How does a binder grip a surface where greasy side chains sit among acidic ones? That is the problem posed by this site on a DUF1292 domain-containing protein from Clostridiaceae: its helices and strands offer nonpolar groups to bury, while its loops carry carboxylates that prefer water.

Target sequence: MEKTINVLDEKGNPIQLDIIDVLNVENNQYVIVGAQNSDEAYAYRAIPKGKEVEYVSIGEGAEFNKVLNAYNEKHKDEE

Starting nanobody: EVQLVESGGGVVQPGGSLRLSCVASRIDLSRNDMAWYRQTPGNQRDWLATILSKGYTFYADSVKGRFTVSRDNAKNTVYLQMNSLRPEDTALYYCRDERDGYWGQGTLVTVSS

A model of the two together, with the target as the first chain:
Amino acid sequence: MEKTINVLDEKGNPIQLDIIDVLNVENNQYVIVGAQNSDEAYAYRAIPKGKEVEYVSIGEGAEFNKVLNAYNEKHKDEE
Amino acid sequence: EVQLVESGGGVVQPGGSLRLSCVASRIDLSRNDMAWYRQTPGNQRDWLATILSKGYTFYADSVKGRFTVSRDNAKNTVYLQMNSLRPEDTALYYCRDERDGYWGQGTLVTVSS
């Protein structure tokens, strides 16, 4: 699949992040991403816009918790 | 029985640093996502940071850049390094096993001049 996405930082500048995982939760697609030189990760909702995909912040509440729970379910049997 | 035991809390001045530890017994943390939360009286526990079993980390905006979560699987321990502490960081700090839902008893951090 894609190995990176582009998102906007706090100043509106594009930054490139590596895709760690792709998840489908209910009717939405999400990505877990991180910078190449960091263990720090982030979650975004992926919204198809024709040939492009828009990535939107999901906050730190219920939607974020659903995404992490889905990650745990997807990976619970992996070694 | 499974236990998570936090330690490292104490009293520190604003701008100071503390390192919290969470040691697990009777559960192997190497496969578990672990998180830190904090709680002030009368409020719900606030999520602060999560570290995945694979080592990826997530942070709440309120602590990003100041707190660092890490793990040492050989010691069955998760850490929270807290820098640039502020009075509003005063709280009871808990670790949690996000896979199985176990909580520690908490360790108190007081940031006071």

Every effect on binding described here, like every structure, is computed rather than measured. Residues are numbered sequentially along each chain, not by an antibody scheme. Each round changes the parent, meaning the best binder so far.

Problem: In the binder's CDR2 loop, Y56 rests on target I20, and F58 sits among target I32, A41, Y42, F64 and L68. What does Y56→R/F58→Y do?

Solution: It brings a large predicted loss, leaving no reliable bound pose. Burying a hydroxyl at 58 or placing a charge beside target I20 could each be costly.

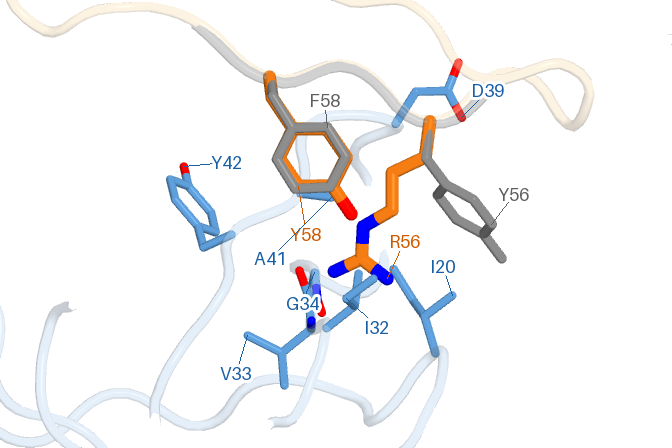
Y56→R/F58→Y laid onto the parent's pose near target I20, I32 and Y42, with old side chains gray, new ones orange and target residues blue. Dashes in these pictures mark polar contacts in a single prediction; the discussion ignores those that don't recur across predictions.

Problem: Binder F58 occupies that hydrophobic patch, while R99 in CDR3 has no steady partner. How does F58→M/R99→W fare?

Solution: The predicted loss is large, and the binder cannot be placed with confidence. Flexible methionine may be a poor substitute for a flat ring, although the bulky tryptophan could also interfere.

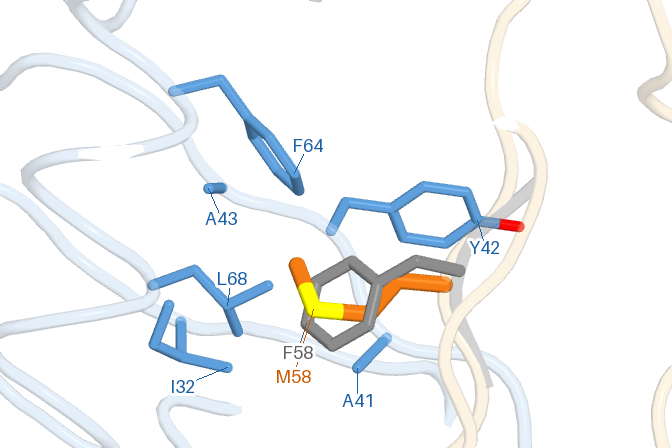
F58→M among target I32, Y42, F64 and L68.

Problem: Binder L52, in CDR2, lies against Y71 on a target helix, and F58 touches nearby target L68. What follows from L52→E/F58→G?

Solution: A large predicted loss follows, with no convincing complex. Glycine removes the ring and glutamate puts charge at a nonpolar contact, so both may contribute.

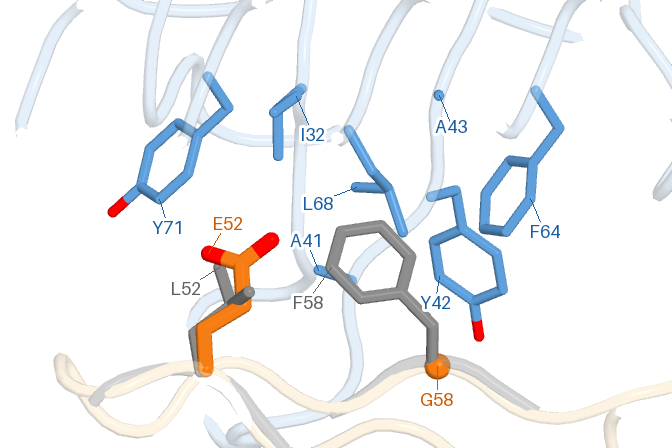
L52→E/F58→G laid onto the parent's pose near target F64, L68 and Y71.

Problem: In CDR2, G55 grazes target D39 and Y59 leans on target E40. What is the effect of G55→V/Y59→R?

Solution: The result is a predicted loss, even though R59 forms a salt bridge with target E40 and binder Y56 gains contact with target G34 and D39. V55 still only grazes target D39. Perhaps an exposed ion pair cannot replace tyrosine packing, or the loop needs glycine's backbone freedom.

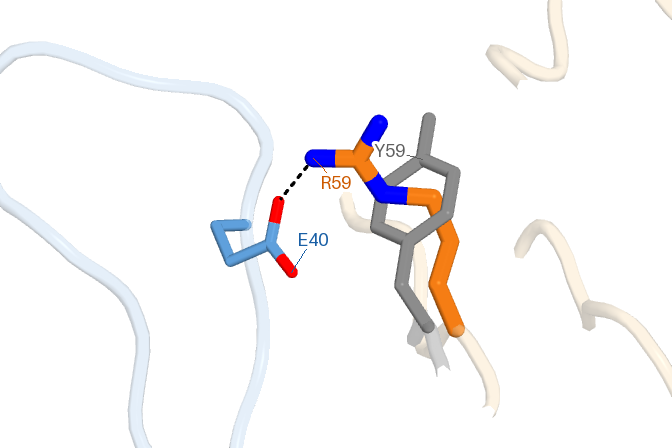
Y59→R beside target E40.

Problem: R31 in CDR1 brushes target E79, while T57 in CDR2 makes backbone hydrogen bonds with target D39 and A41. What happens with R31→K/T57→S?

Solution: Predicted binding is about level, and the parent stays. Both new residues repeat the old contacts, plausibly because lysine keeps the charge and serine keeps the hydroxyl.

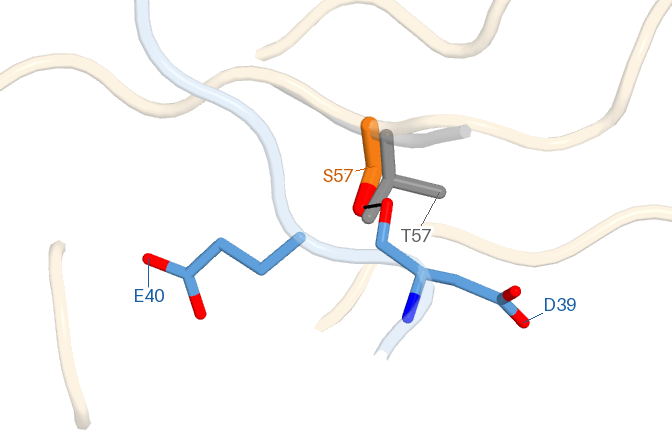
T57→S beside target D39 and E40.

Problem: Binder L52 contacts target Y71, and binder Y56 contacts target I20. Where does L52→N/Y56→Q lead?

Solution: It leads to a large predicted loss and no dependable pose. Polar amides may cover these nonpolar surfaces poorly, though either change could account for most of the damage.

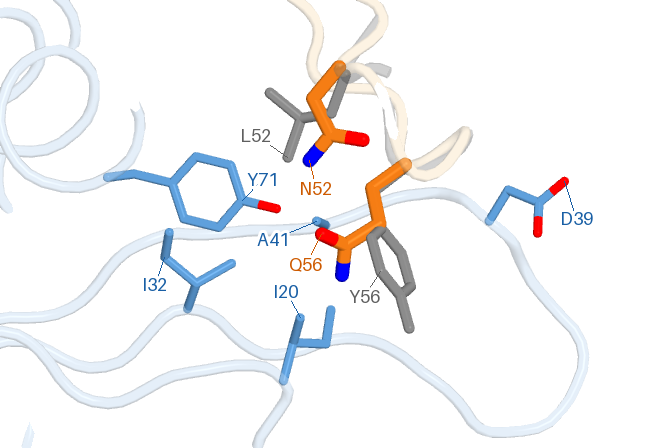
L52→N/Y56→Q laid onto the parent's pose near target I20, I32 and Y71.

Problem: K54 in CDR2 forms a salt bridge with target E78, and binder F58 fills the hydrophobic patch. What comes of K54→S/F58→L?

Solution: The variant suffers a large predicted loss, and its placement is uncertain. Leucine may be greasy enough but the wrong shape; removing the lysine's charge is another possible cause.

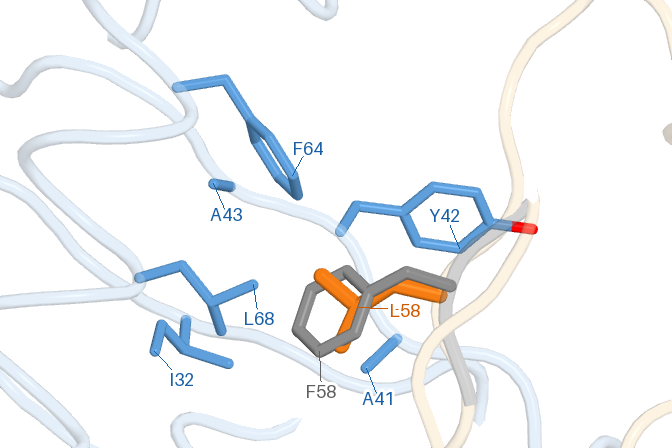
F58→L among target I32, Y42, F64 and L68.

Problem: D33 in CDR1 scarcely reaches target N72, and binder T57 pairs with the backbone of target D39 and A41. How does D33→V/T57→I compare?

Solution: It gives a predicted gain and becomes the parent. V33 packs against target Y71 and N72, while I57 keeps the backbone pairing and trades threonine's extra hydrogen bond for packing against target D39. Binder S53 gains a hydrogen bond to target Y71, and binder Y56 reaches target G34 and D39. Replacing a carboxylate with nonpolar bulk probably suits this acidic target, but neither change is tested alone.

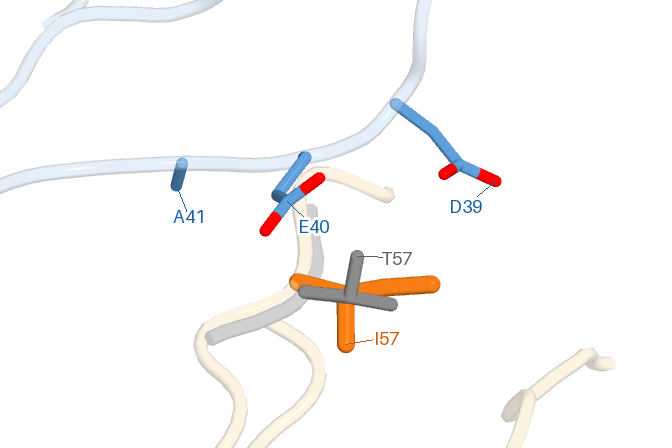
T57→I beside target D39, E40 and A41.

Problem: In this parent, K54 only skims target Y71, while Y56 covers target I20, G34 and D39. What does K54→Q/Y56→D do?

Solution: The prediction hardly moves, so the changes are not kept. D56 touches only target I20, while Q54 contacts that residue too and hydrogen-bonds to target Y71. The bond from binder S53 to target Y71 now involves backbone. Glutamine may make up for the missing ring, or the ring may matter little.

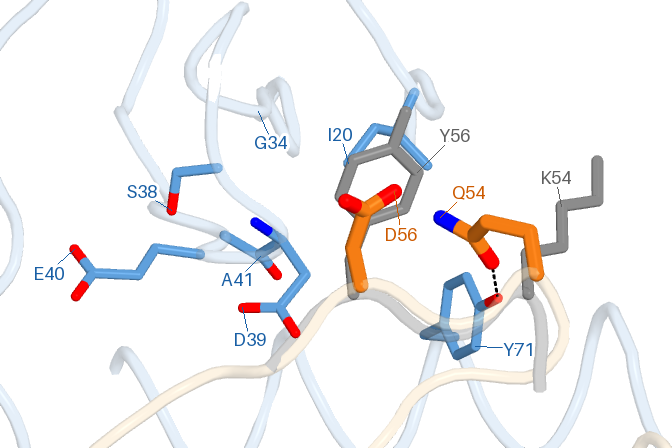
K54→Q/Y56→D near target I20, G34, D39 and Y71.

Problem: Binder I57 pairs with target D39 and A41, and the patch around binder F58 now includes target A43. What about I57→L/F58→E?

Solution: No trustworthy pose emerges, and the predicted loss is large. The likelier culprit is glutamate, whose charge would have to shed water to enter a hydrophobic patch.

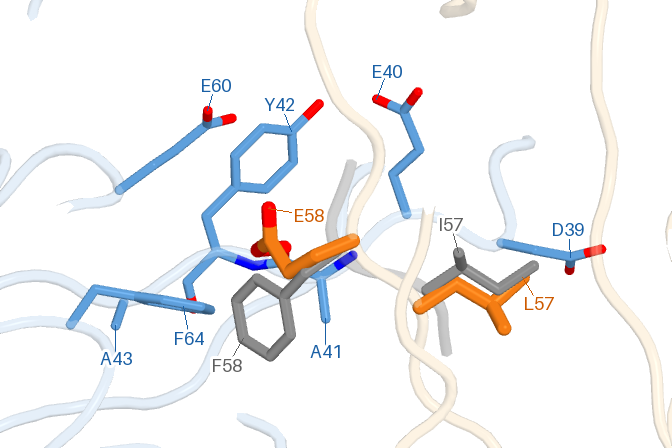
I57→L/F58→E near target D39, A41, Y42 and F64.

Problem: Binder L52 meets target Y71, and E98 in CDR3 has a backbone hydrogen bond with target N72. How does L52→I/E98→T turn out?

Solution: A predicted gain carries both changes forward. I52 still lies against target Y71, and T98 hydrogen-bonds to target N72. Isoleucine may fit more snugly, and shedding a negative charge may ease repulsion.

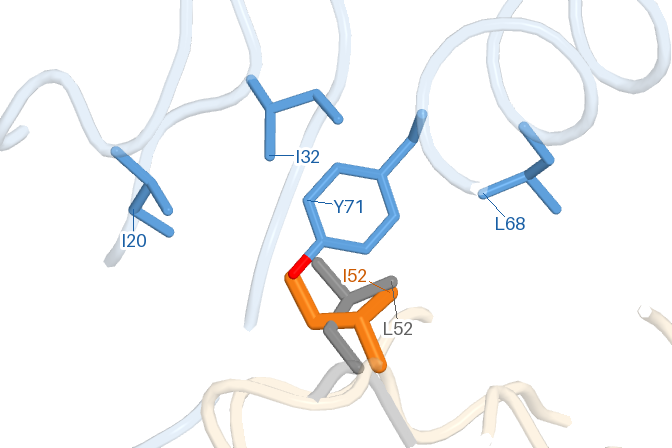
L52→I near target I20, I32, L68 and Y71.

Problem: Binder R31 now rests against target E79, and binder F58 remains in its patch. What results from R31→V/F58→T?

Solution: This is a large predicted loss, without a well-defined complex. Threonine is probably too small and polar to replace the ring, though losing arginine beside an acidic residue may add to the cost.

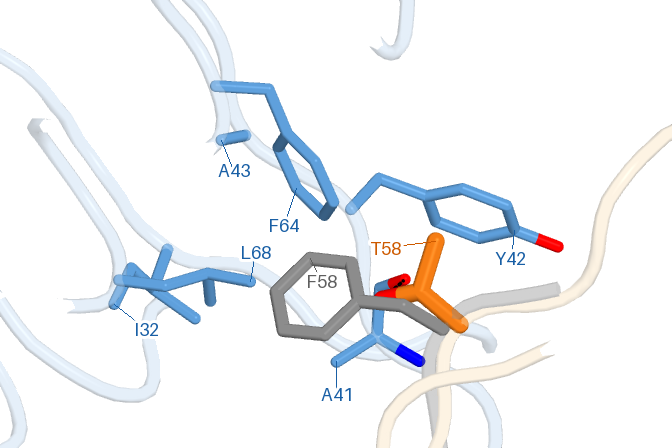
F58→T among target I32, Y42, F64 and L68.

Problem: Binder G55 lightly touches target D39, and binder R99 now lies along target K76. What is the effect of G55→R/R99→H?

Solution: The pair causes a large predicted loss. Both positions keep their partners, but binder V33 and S53 lose their contacts with target Y71, and binder Y56 leaves target G34. As in the round with valine, replacing glycine may distort CDR2; histidine's share is unknown.

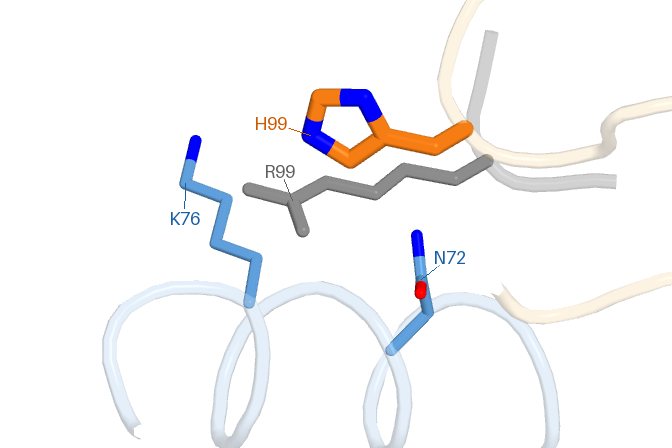
R99→H beside target N72 and K76.

Problem: N32 in CDR1 has no stable target contact, and S53 in CDR2 hydrogen-bonds to target Y71. How does N32→R/S53→M fare?

Solution: It earns a predicted gain and becomes the parent. M53 gives up the hydrogen bond and packs against target Y71 and H75, which probably buries more of the helix. R32 finds no steady partner, although its charge could attract the acidic target from a distance.

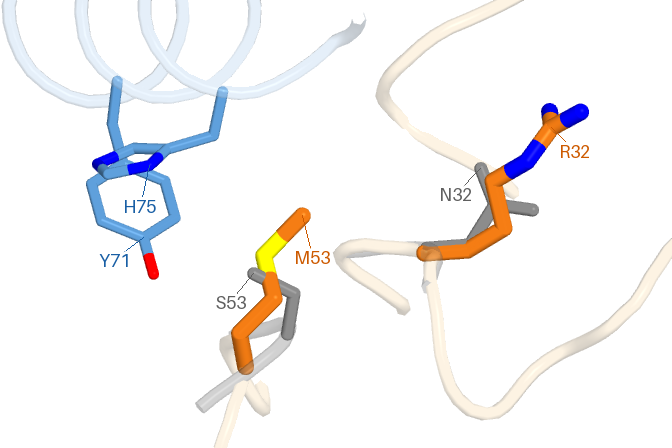
N32→R/S53→M with target Y71 and H75.

Problem: Binder I52 touches target Y71, and binder T98 hydrogen-bonds to target N72. What does I52→L/T98→E do in this parent?

Solution: Restoring the starting residues yields a predicted loss. L52 still meets target Y71, but E98 hardly reaches target N72, and binder T50 loses contact with target L68. This supports the isoleucine and threonine pair without separating their contributions.

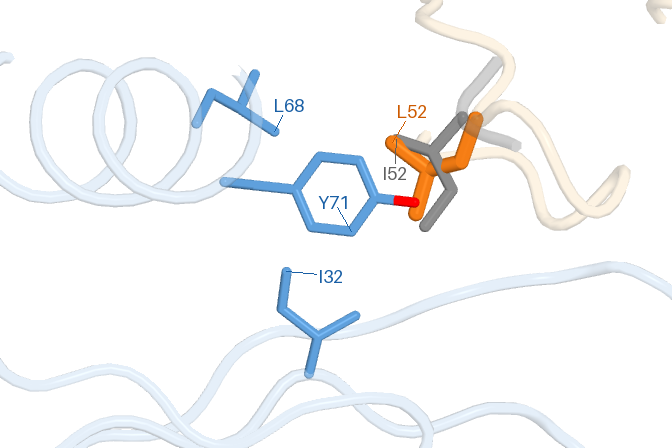
I52→L near target I32, L68 and Y71.

Problem: Binder V33 sits against target Y71 and N72, while binder I57 pairs with target D39 and A41. What follows from V33→Q/I57→K?

Solution: There is a predicted loss despite new polar contacts. Q33 hydrogen-bonds to the backbone of target L68 but leaves target Y71, and K57 adds a salt bridge to target D39. Binder R31, Y56 and F58 lose contact with target E79, G34 and A43, respectively. The new bonds apparently fail to repay the lost packing.

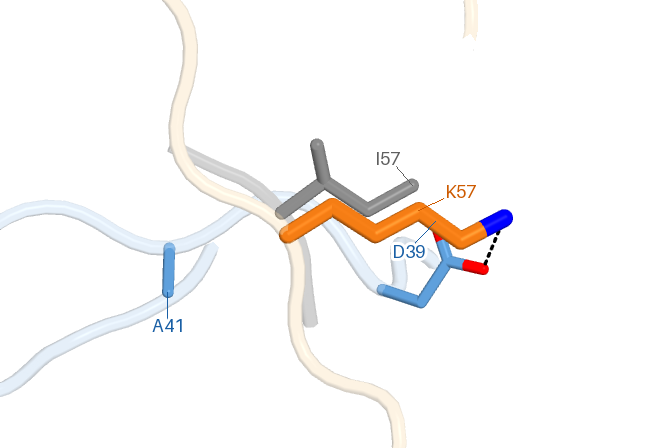
I57→K beside target D39 and A41.

The best design overall carries N32→R/D33→V/L52→I/S53→M/T57→I/E98→T, a large predicted gain over the start.

Final sequence: EVQLVESGGGVVQPGGSLRLSCVASRIDLSRRVMAWYRQTPGNQRDWLATIIMKGYIFYADSVKGRFTVSRDNAKNTVYLQMNSLRPEDTALYYCRDTRDGYWGQGTLVTVSS

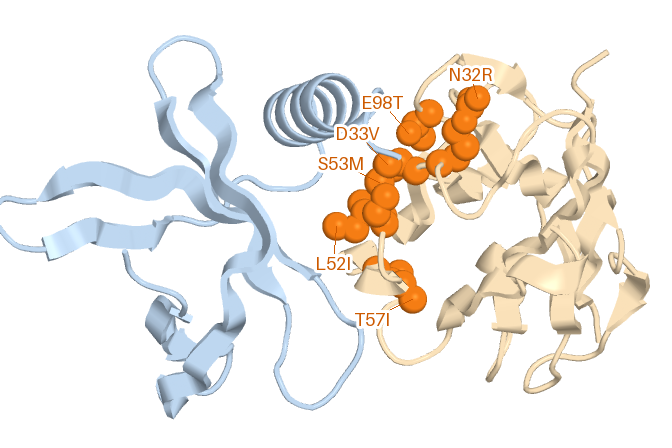
The final complex, with the target pale blue, the binder pale orange and side chains that differ from the start as orange spheres.

The predictions favor an interface built around CDR2, with binder F58 set among target I32, A41, Y42, A43, F64 and L68. Every replacement of that phenylalanine comes with a large predicted loss, though always alongside a second change. Next door, binder position 57 pairs with the target backbone and does so with several side chains; the best design uses isoleucine. Around target Y71, the predictions favor nonpolar binder residues V33, I52 and M53, with a small neutral hydrogen-bonding residue, T98, facing target N72.

Binder G55 and Y59 are safest left alone, whereas Y56 can be replaced in at least one pairing. Framework W47 and D61 also contact the target but are untested. The predictions argue against polar residues at binder positions 52 and 58, against added bulk at 55, and against giving up packing merely to add a salt bridge to the acidic loops.